# Side-chain changes in an antibody Fv designed against UPF0102 protein SAMN02745136_00278

Target, UPF0102 protein SAMN02745136_00278 from Bacillota: MYNKRTIGSEKEQKAAAYLTSAGYRILAANFFTRSGEIDLIAREGEVLVFIEVKYRKDLQSGSPLEAVDSRKIRNICKAARYYMYINHIPEDTPCRFDAVGIVEEEITLIRNAFDAQF

Starting Fv: VH: EVQLVQSGAEVKKPGESLKISCKGSGYTFTAYYIGWVRQMPGKGLEWMGDIMIYFGYTTYSEKFKVQVTISADKSISTAYLQWSSLKASDTAMYYCARFLFAVTINDKDYFDYWGQGTLVTVSS VL: DIVMTQTPLSLSVTPGQPASISCRSSQSVFKRNGESLLHWYLQKPGQSPQLLIYKASNRASGVPDRFSGSGSGTDFTLKISRVEAEDVGVYYCSQLGKFSVTFGQGTKVEIK

This is the structural model for those sequences.
Amino acid sequence: MYNKRTIGSEKEQKAAAYLTSAGYRILAANFFTRSGEIDLIAREGEVLVFIEVKYRKDLQSGSPLEAVDSRKIRNICKAARYYMYINHIPEDTPCRFDAVGIVEEEITLIRNAFDAQF
Amino acid sequence: EVQLVQSGAEVKKPGESLKISCKGSGYTFTAYYIGWVRQMPGKGLEWMGDIMIYFGYTTYSEKFKVQVTISADKSISTAYLQWSSLKASDTAMYYCARFLFAVTINDKDYFDYWGQGTLVTVSS
Amino acid sequence: DIVMTQTPLSLSVTPGQPASISCRSSQSVFKRNGESLLHWYLQKPGQSPQLLIYKASNRASGVPDRFSGSGSGTDFTLKISRVEAEDVGVYYCSQLGKFSVTFGQGTKVEIK
Repeated sequence: MYNKRTIGSEKEQKAAAYLTSAGYRILAANFFTRSGEIDLIAREGEVLVFIEVKYRKDLQSGSPLEAVDSRKIRNICKAARYYMYINHIPEDTPCRFDAVGIVEEEITLIRNAFDAQF
Repeated sequence: EVQLVQSGAEVKKPGESLKISCKGSGYTFTAYYIGWVRQMPGKGLEWMGDIMIYFGYTTYSEKFKVQVTISADKSISTAYLQWSSLKASDTAMYYCARFLFAVTINDKDYFDYWGQGTLVTVSS
Repeated sequence: DIVMTQTPLSLSVTPGQPASISCRSSQSVFKRNGESLLHWYLQKPGQSPQLLIYKASNRASGVPDRFSGSGSGTDFTLKISRVEAEDVGVYYCSQLGKFSVTFGQGTKVEIK
């Protein structure tokens, strides 16, 4: 294991710990494709949840997910489809897109933060 | 056994179109990306772009994105690199290579198998 | 974009002697699960490139143990403990990131 940590890696670890305490079961982190990336992937009950982790600056600039570029949302959705394909998850599996905001020590979870766009 | 077999050498004139192919066998072709890499005579390797076969999602190098089209026909396990109008400066060896990006446990974010190359010569 | 710079660009080595190739990136190479997505390829004369080292330090199948890779962040090294005649060719480092793939300029290794 690499001993040095990046700011992004530390924030994802905090989000994963928070989500676990909130009843999520973490399946993957830093799922990266050529078309997009997903910070965390989890299950909440039977729902497959794709999670975007955002830090301080985005939360302080107003409505964080209304400012998310539609191209960014499409790229997250492409990565989600790829994840489901390679893990043999049926396309009709219940899915949701959540966001976790981190401002210093404060963590905010927004369930169903945006809709799929393909 | 994994194989990537490319179409044969091409001799073309400037302004002509060209489509070269890369056919995969011995593995689940649709689960992988195919990347295209150019090597000009006596020069190094340049990534041109890639395609995720199952969904057809492409990524292009900024240098090449208006010069070539990358596509695939998954029903025949084949990826393509295409020019609408060749230039003499397109004379090069073109390789296809596969990679598997974003597998969570056993990442294969490298070109593990390469085609034999397709030599394209563009001259009058 | 990440620029990959190899040094030296050419090596002439007496058989049995060690060789070392440096690859430096203009910014940190992307890292997943503690492993840098920095790879080494060998192109022997007249052949396609072939995978040599993946994720900085892992030897590809069939690669002799005289080849080793190391490094992290922006600085990576490929070492050949004892160069043999079959090791002649051009060595490329490469990074594969979310938006691009880049190769170093290549290092030509020859036998004296």

Binder residues are marked HC (heavy chain) or LC (light chain), and unmarked residues belong to the target. Numbering is sequential along each chain, with no antibody scheme applied. All structures and binding effects are computed rather than measured, and may be mistaken.

The site combines a strand and loop, F31 to E37, with a helical face bearing K78, R81, Y82 and Y85. R34 forms a salt bridge with HC D50 and lies against HC Y33, HC F99 and HC F101. CDR-H2 covers the helix, while CDR-H3 and the light chain meet F32.

Each variant is built on, and compared with, the best design so far, called the parent sequence. Changes carry forward only where stated.

## Variant 1

In silico, the affinity of HC Y33D/Y57D is on par with that of the parent sequence. In CDR-H1, HC D33 loses the tyrosine's hydrogen bond to the R34 backbone and its packing against R34 and Y82. In CDR-H2, HC D57 trades a hydrogen bond to R81 for one to S35 and forms a salt bridge with K78. Gains and losses may cancel.

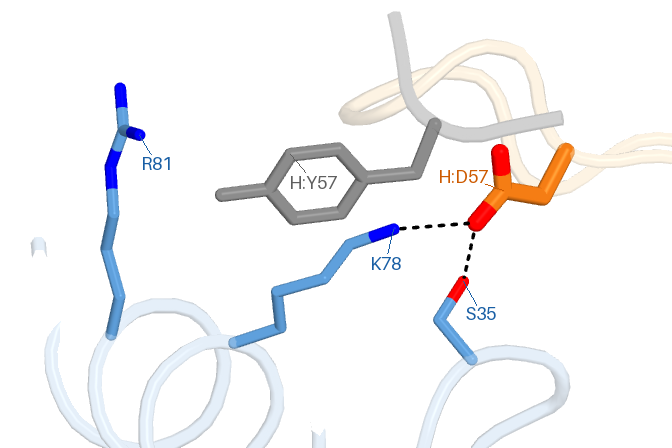
HC Y57D near S35, K78 and R81, with the old side chain gray, the new one orange and target residues blue. Throughout, dashed lines are the polar contacts of just the one model drawn; some don't hold up in repeat predictions, and the text doesn't count them.

## Variant 2

The predicted consequence of HC T30P/V103T/I105V/D107P is stronger binding. In CDR-H3, HC T103 rests against F31 and F32, where valine had no lasting contact, while HC V105 and HC P107 stay off the target. HC P30 gives up a hydrogen bond to Y85. The new packing or loop stiffening by proline could outweigh that loss, but neither is isolated. This variant becomes the parent sequence.

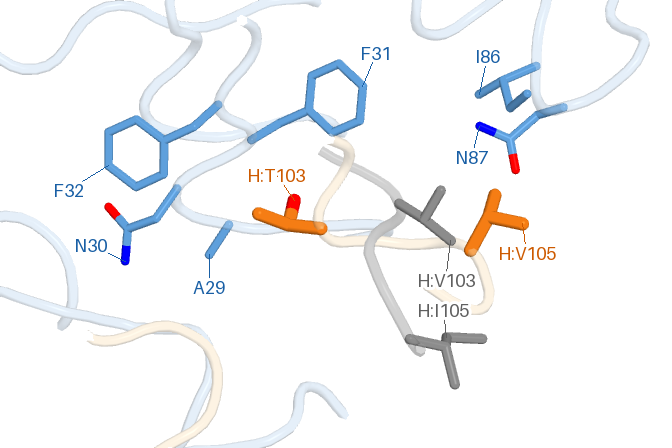
HC V103T/I105V with F31, F32 and I86.

## Variant 3

Once HC Y57F/F99N/T103V and LC S100T are made, the binder is expected to grip far more loosely than the parent sequence. HC F57 lacks the hydroxyl that bonded to R81, HC V103 loses F32, and HC N99, like LC T100, only grazes R34. Backbone hydrogen bonds from LC G97 and LC K98 to R34 also disappear, suggesting a disturbed pocket around the arginine.

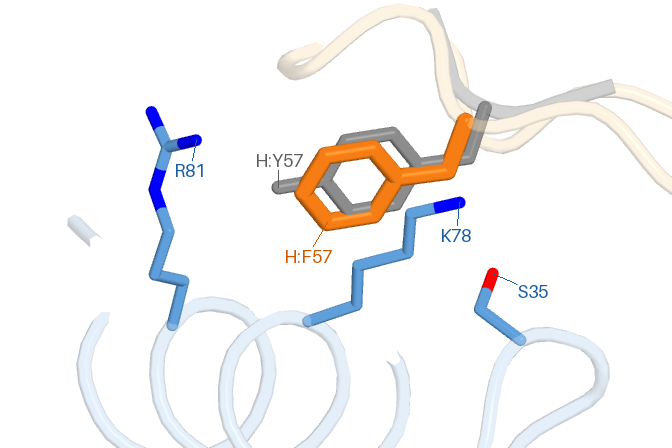
HC Y57F with S35, K78 and R81.

## Variant 4

Carrying HC Y54L/F55S/Y57G and LC N33R, the binder is predicted to bind far worse than the parent sequence. No reliable complex emerges, so new contacts are unknown. The replaced CDR-H2 rings covered S35, K78, R81 and Y85, and removing them together plausibly leaves too little surface against the helix.

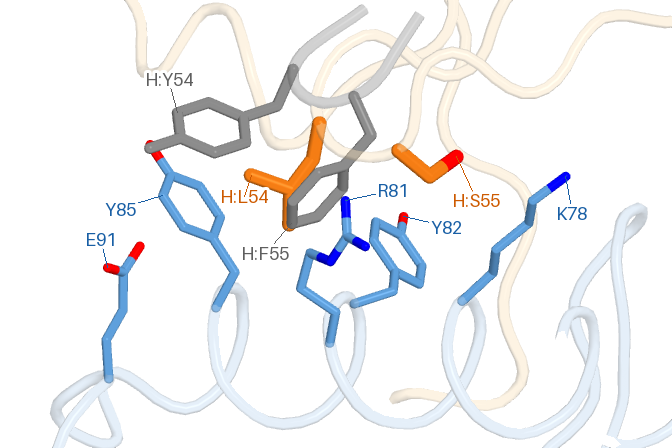
HC Y54L/F55S with R81, Y82 and Y85.

## Variant 5

HC F101L with LC F99K appears, in the model, to improve binding. HC L101 keeps the ring's contacts with F32, T33 and R34, and LC K99 remains at the fringe of R34. Nearby, LC R32 and LC L96 gain packing against F32, perhaps because the smaller leucine lets the light chain settle closer. Both changes carry forward.

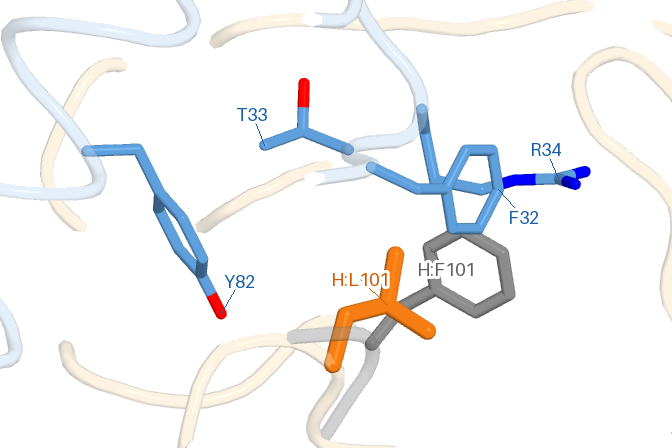
HC F101L with F32, T33 and R34.

## Variant 6

Computed affinity for HC Y33Q/Y54D/T59Y with LC S100Q falls far below that of the parent sequence. The binder cannot be placed with confidence. It gives up the rings that met R34, Y82 and Y85, and the larger HC Y59 and LC Q100 may also crowd R34.

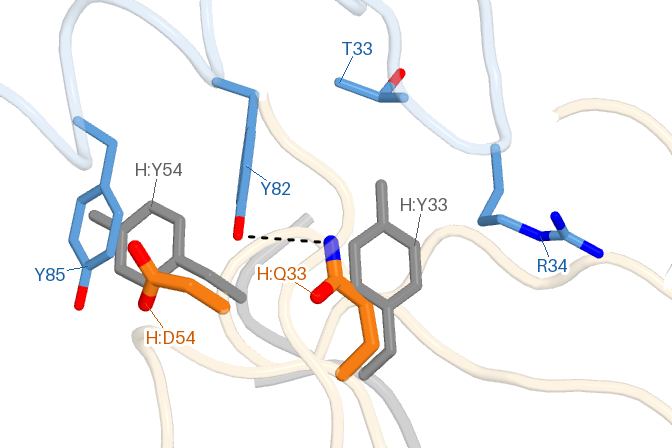
HC Y33Q/Y54D with R34, Y82 and Y85.

## Variant 7

The modelled consequence of HC A31L/Y57T/F99Q with LC V101E is greatly weakened binding. The binding geometry is uncertain, so there is no evidence that LC E101 pairs with R34. Losing HC Y57 at K78 and R81, and HC F99 at R34, may contribute.

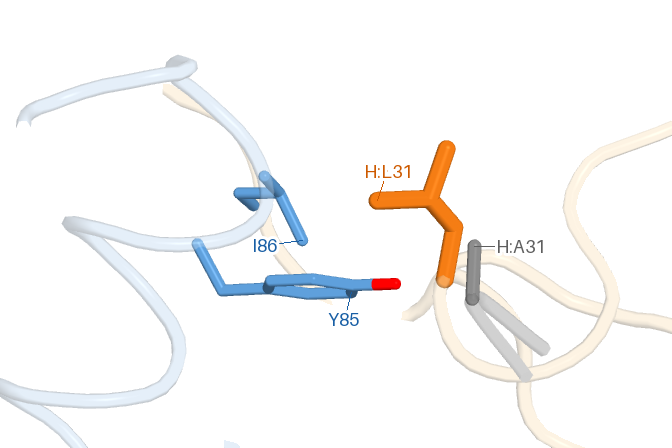
HC A31L with Y85 and I86.

## Variant 8

With HC A31M/L101F/T103W and LC S28W, the binder is expected to hold the target more loosely than the parent sequence does. HC M31 reaches Y85 and I86, HC W103 meets A28 and F31, and LC W28 makes no stable contact. With phenylalanine restored at HC 101, LC L96 loses F32, consistent with crowding there, although the cause is not isolated.

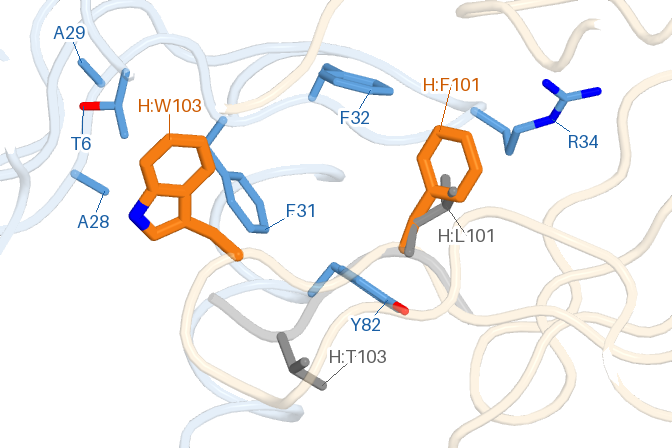
HC L101F/T103W with A28, F31, F32 and R34.

## Variant 9

Carrying HC F55L/Y57D/Y110D and LC E35D, the binder is predicted to bind better than the parent sequence. HC D57 again bonds to S35 and pairs with K78, this time with HC Y33 intact. HC L55 lies against K78, whereas phenylalanine met R81 and Y85. A carboxylate for the lysine's charge and a leucine for its aliphatic stem plausibly suit this spot.

The binder also shifts, bringing HC P30 onto Y85 and the HC A31 backbone into a hydrogen bond with Y82, while HC F99 loses its packing against R34. HC D110 and LC D35 have no persistent target contact. All four changes are retained.

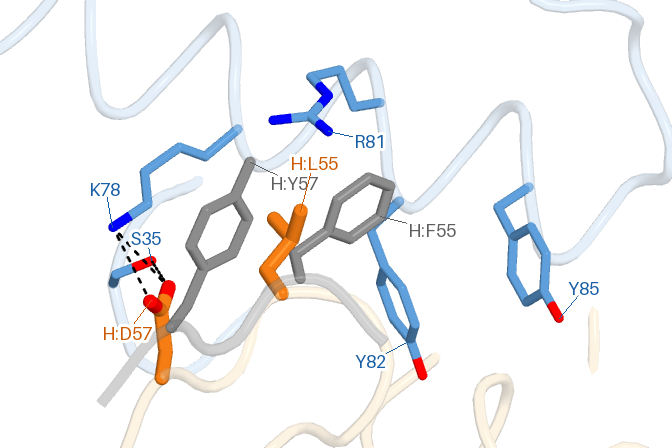
HC F55L/Y57D with S35, K78, R81 and Y85.

## Variant 10

HC Y54W/D57F/T104N with LC R32M appears to impair modelled binding severely. HC F57 touches R34 and S35 but forfeits the K78 salt bridge and S35 hydrogen bond. HC W54 keeps Y82 and Y85 while losing R81 and a hydrogen bond to E91, and LC M32 no longer bonds to the N30 backbone. The binder shifts, and its new contacts apparently fail to replace these polar ones.

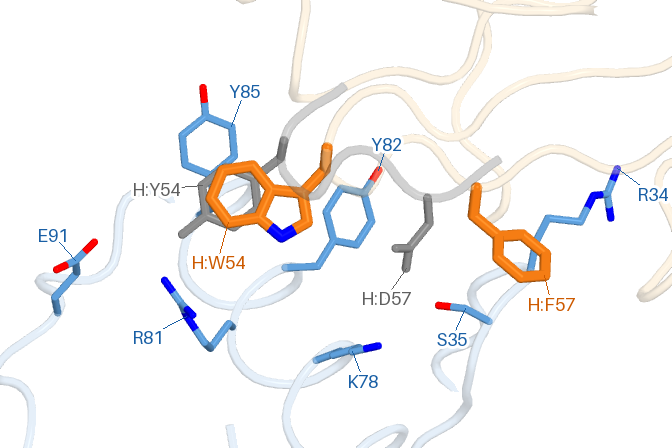
HC Y54W/D57F with S35, K78, Y85 and E91.

## Variant 11

In silico, the affinity of HC Y54R/L55G/T59R/L100D declines steeply relative to the parent sequence. No dependable structure results. The changes remove side chains that covered the helix and put arginines at positions that faced R81 and R34, so lost packing and charge repulsion are both plausible.

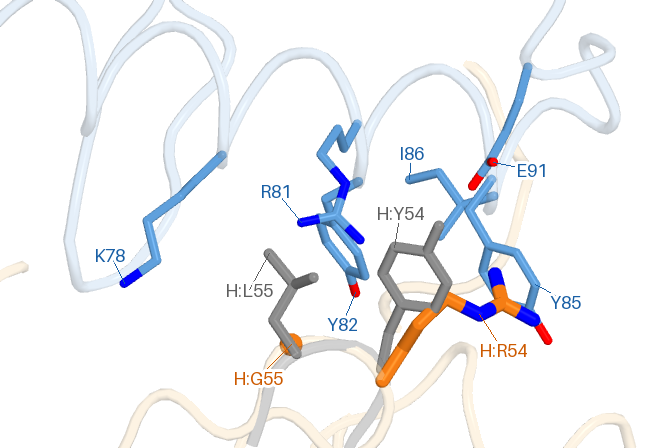
HC Y54R/L55G, laid onto the earlier design's pose, with K78, R81, Y82 and Y85.

## Variant 12

The predicted result of HC L55P/L100R with LC S28F/S100M is much weaker binding. HC P55 loses K78 and may distort CDR-H2. HC R100 only brushes Y82 and I86, LC M100 skims R34, and LC F28 stays clear. These contacts alone do not explain so large a drop.

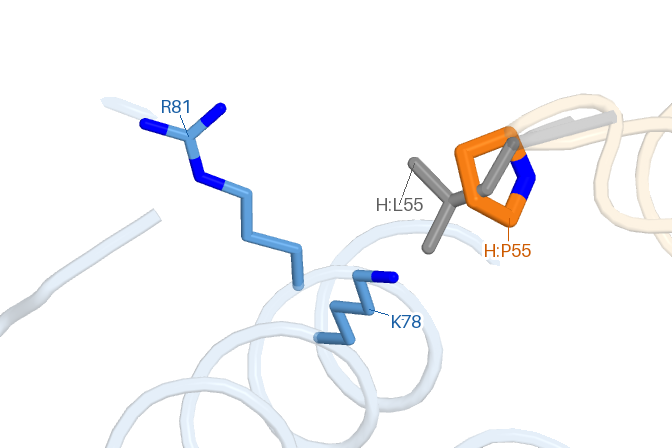
HC L55P with K78 and R81.

## Variant 13

Once HC Y33R/L55I/L101I and LC V29L are introduced, the expected grip is far looser than that of the parent sequence. The model settles on no trustworthy arrangement. HC R33 puts positive charge where tyrosine supported R34, which may be more disruptive than the aspartate of variant 1. The branched isoleucines could also fit poorly.

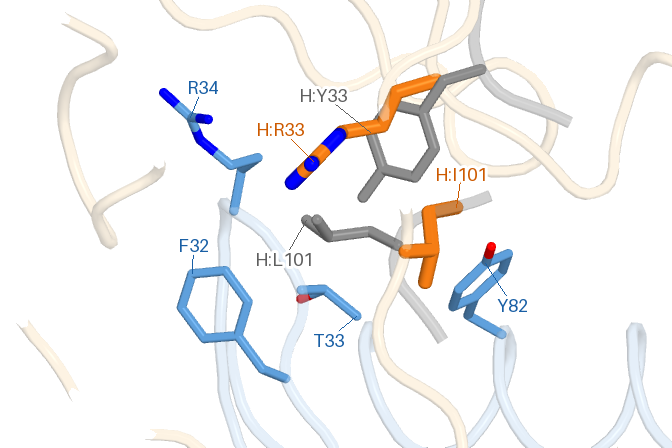
HC Y33R/L101I with F32, T33, R34 and Y82.

## Variant 14

Bearing HC Y33T/Y54I/L55E and LC R32F, the binder is computed to bind far worse than the parent sequence. HC T33 loses R34 and Y82, and HC I54 loses R81 and E91. LC F32 lies against N30 and F31, without the arginine's hydrogen bond or contact with target F32. HC E55 gains a salt bridge to R81, apparently too little to compensate.

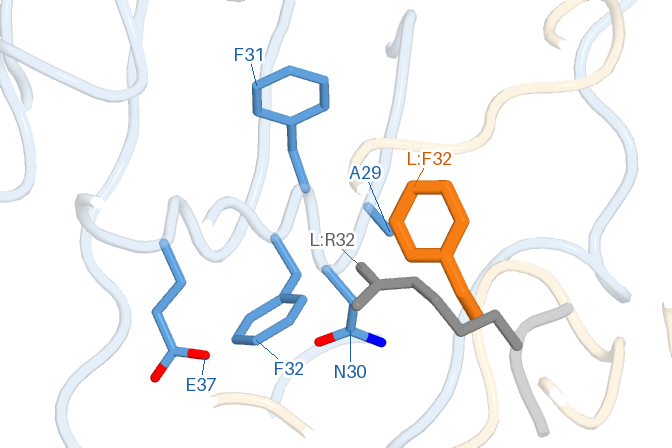
LC R32F with target N30, F31 and F32.

## Variant 15

HC T59S with LC L96I appears to leave predicted binding about the same. HC S59 still lies against R34, suggesting that the threonine methyl is dispensable, and LC I96 loses only a marginal contact with R34. The parent sequence stays unchanged.

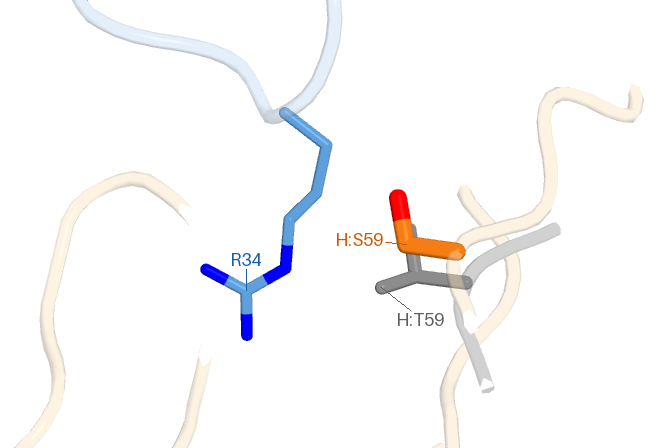
HC T59S with R34.

## Variant 16

In silico, the affinity of HC F99M/N106S with LC R32L/V101S improves over that of the parent sequence. In CDR-L3, LC S101 forms a hydrogen bond to R34 that valine's side chain could not, and the LC S100 backbone replaces that of LC K98 as an R34 partner. LC L32 keeps F32 but releases N30. HC M99 remains marginal to R34, and HC S106 stays off the target. Better hydrogen bonding around R34 is a plausible cause, though not isolated. All four changes are kept.

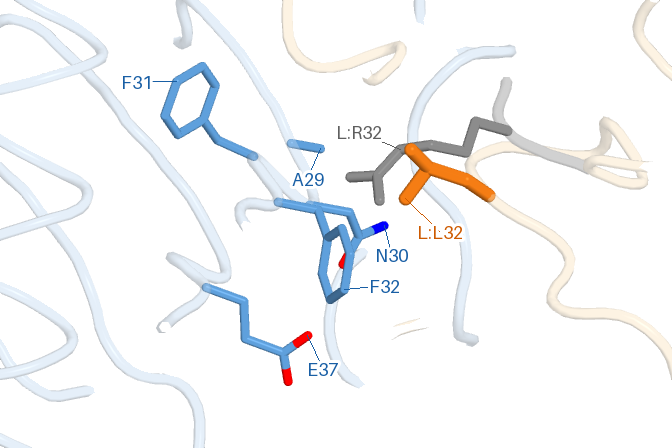
LC R32L with N30, F31 and F32.

## Final design and target preferences

Variant 16 is the best design overall, combining the changes of variants 2, 5, 9 and 16. It is predicted to bind far better than the starting Fv, with a confidently modelled interface.

Final Fv: VH: EVQLVQSGAEVKKPGESLKISCKGSGYTFPAYYIGWVRQMPGKGLEWMGDIMIYLGDTTYSEKFKVQVTISADKSISTAYLQWSSLKASDTAMYYCARMLLATTVSPKDDFDYWGQGTLVTVSS VL: DIVMTQTPLSLSVTPGQPASISCRSSQSVFKLNGDSLLHWYLQKPGQSPQLLIYKASNRASGVPDRFSGSGSGTDFTLKISRVEAEDVGVYYCSQLGKKSSTFGQGTKVEIK

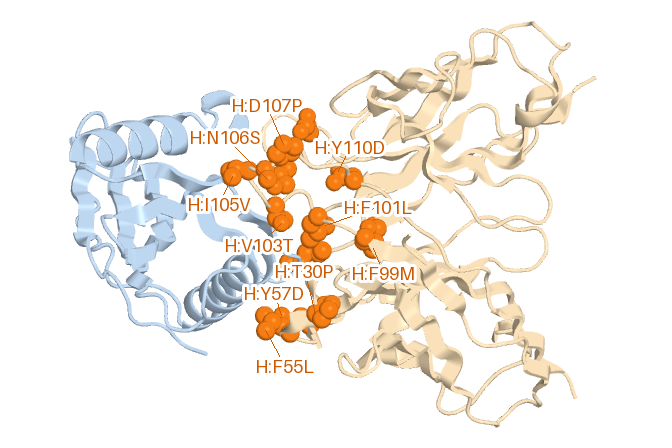
The final complex, with the target pale blue, the binder pale orange and side chains that differ from the start as orange spheres.

The predictions favor enclosing R34 with an acid at HC 50, tyrosine at HC 33, and hydrogen-bond acceptors from the CDR-L3 backbone and LC S101. On the helix, they favor HC Y54 across R81, Y82 and Y85, HC M52 against Y82, and HC L55 with HC D57 at K78. Along the strand, they favor moderately sized side chains: HC L101 at T33, HC T103 at F31 and F32, and LC L32 joining the ring of LC F30 at F32.

They disfavor combinations that strip the CDR-H2 rings together, introduce arginine beside R34 or R81, place glycine or proline at HC 55, or enlarge HC 101 and HC 103. Because every variant contains several changes, these preferences are firmer for combinations than for single residues.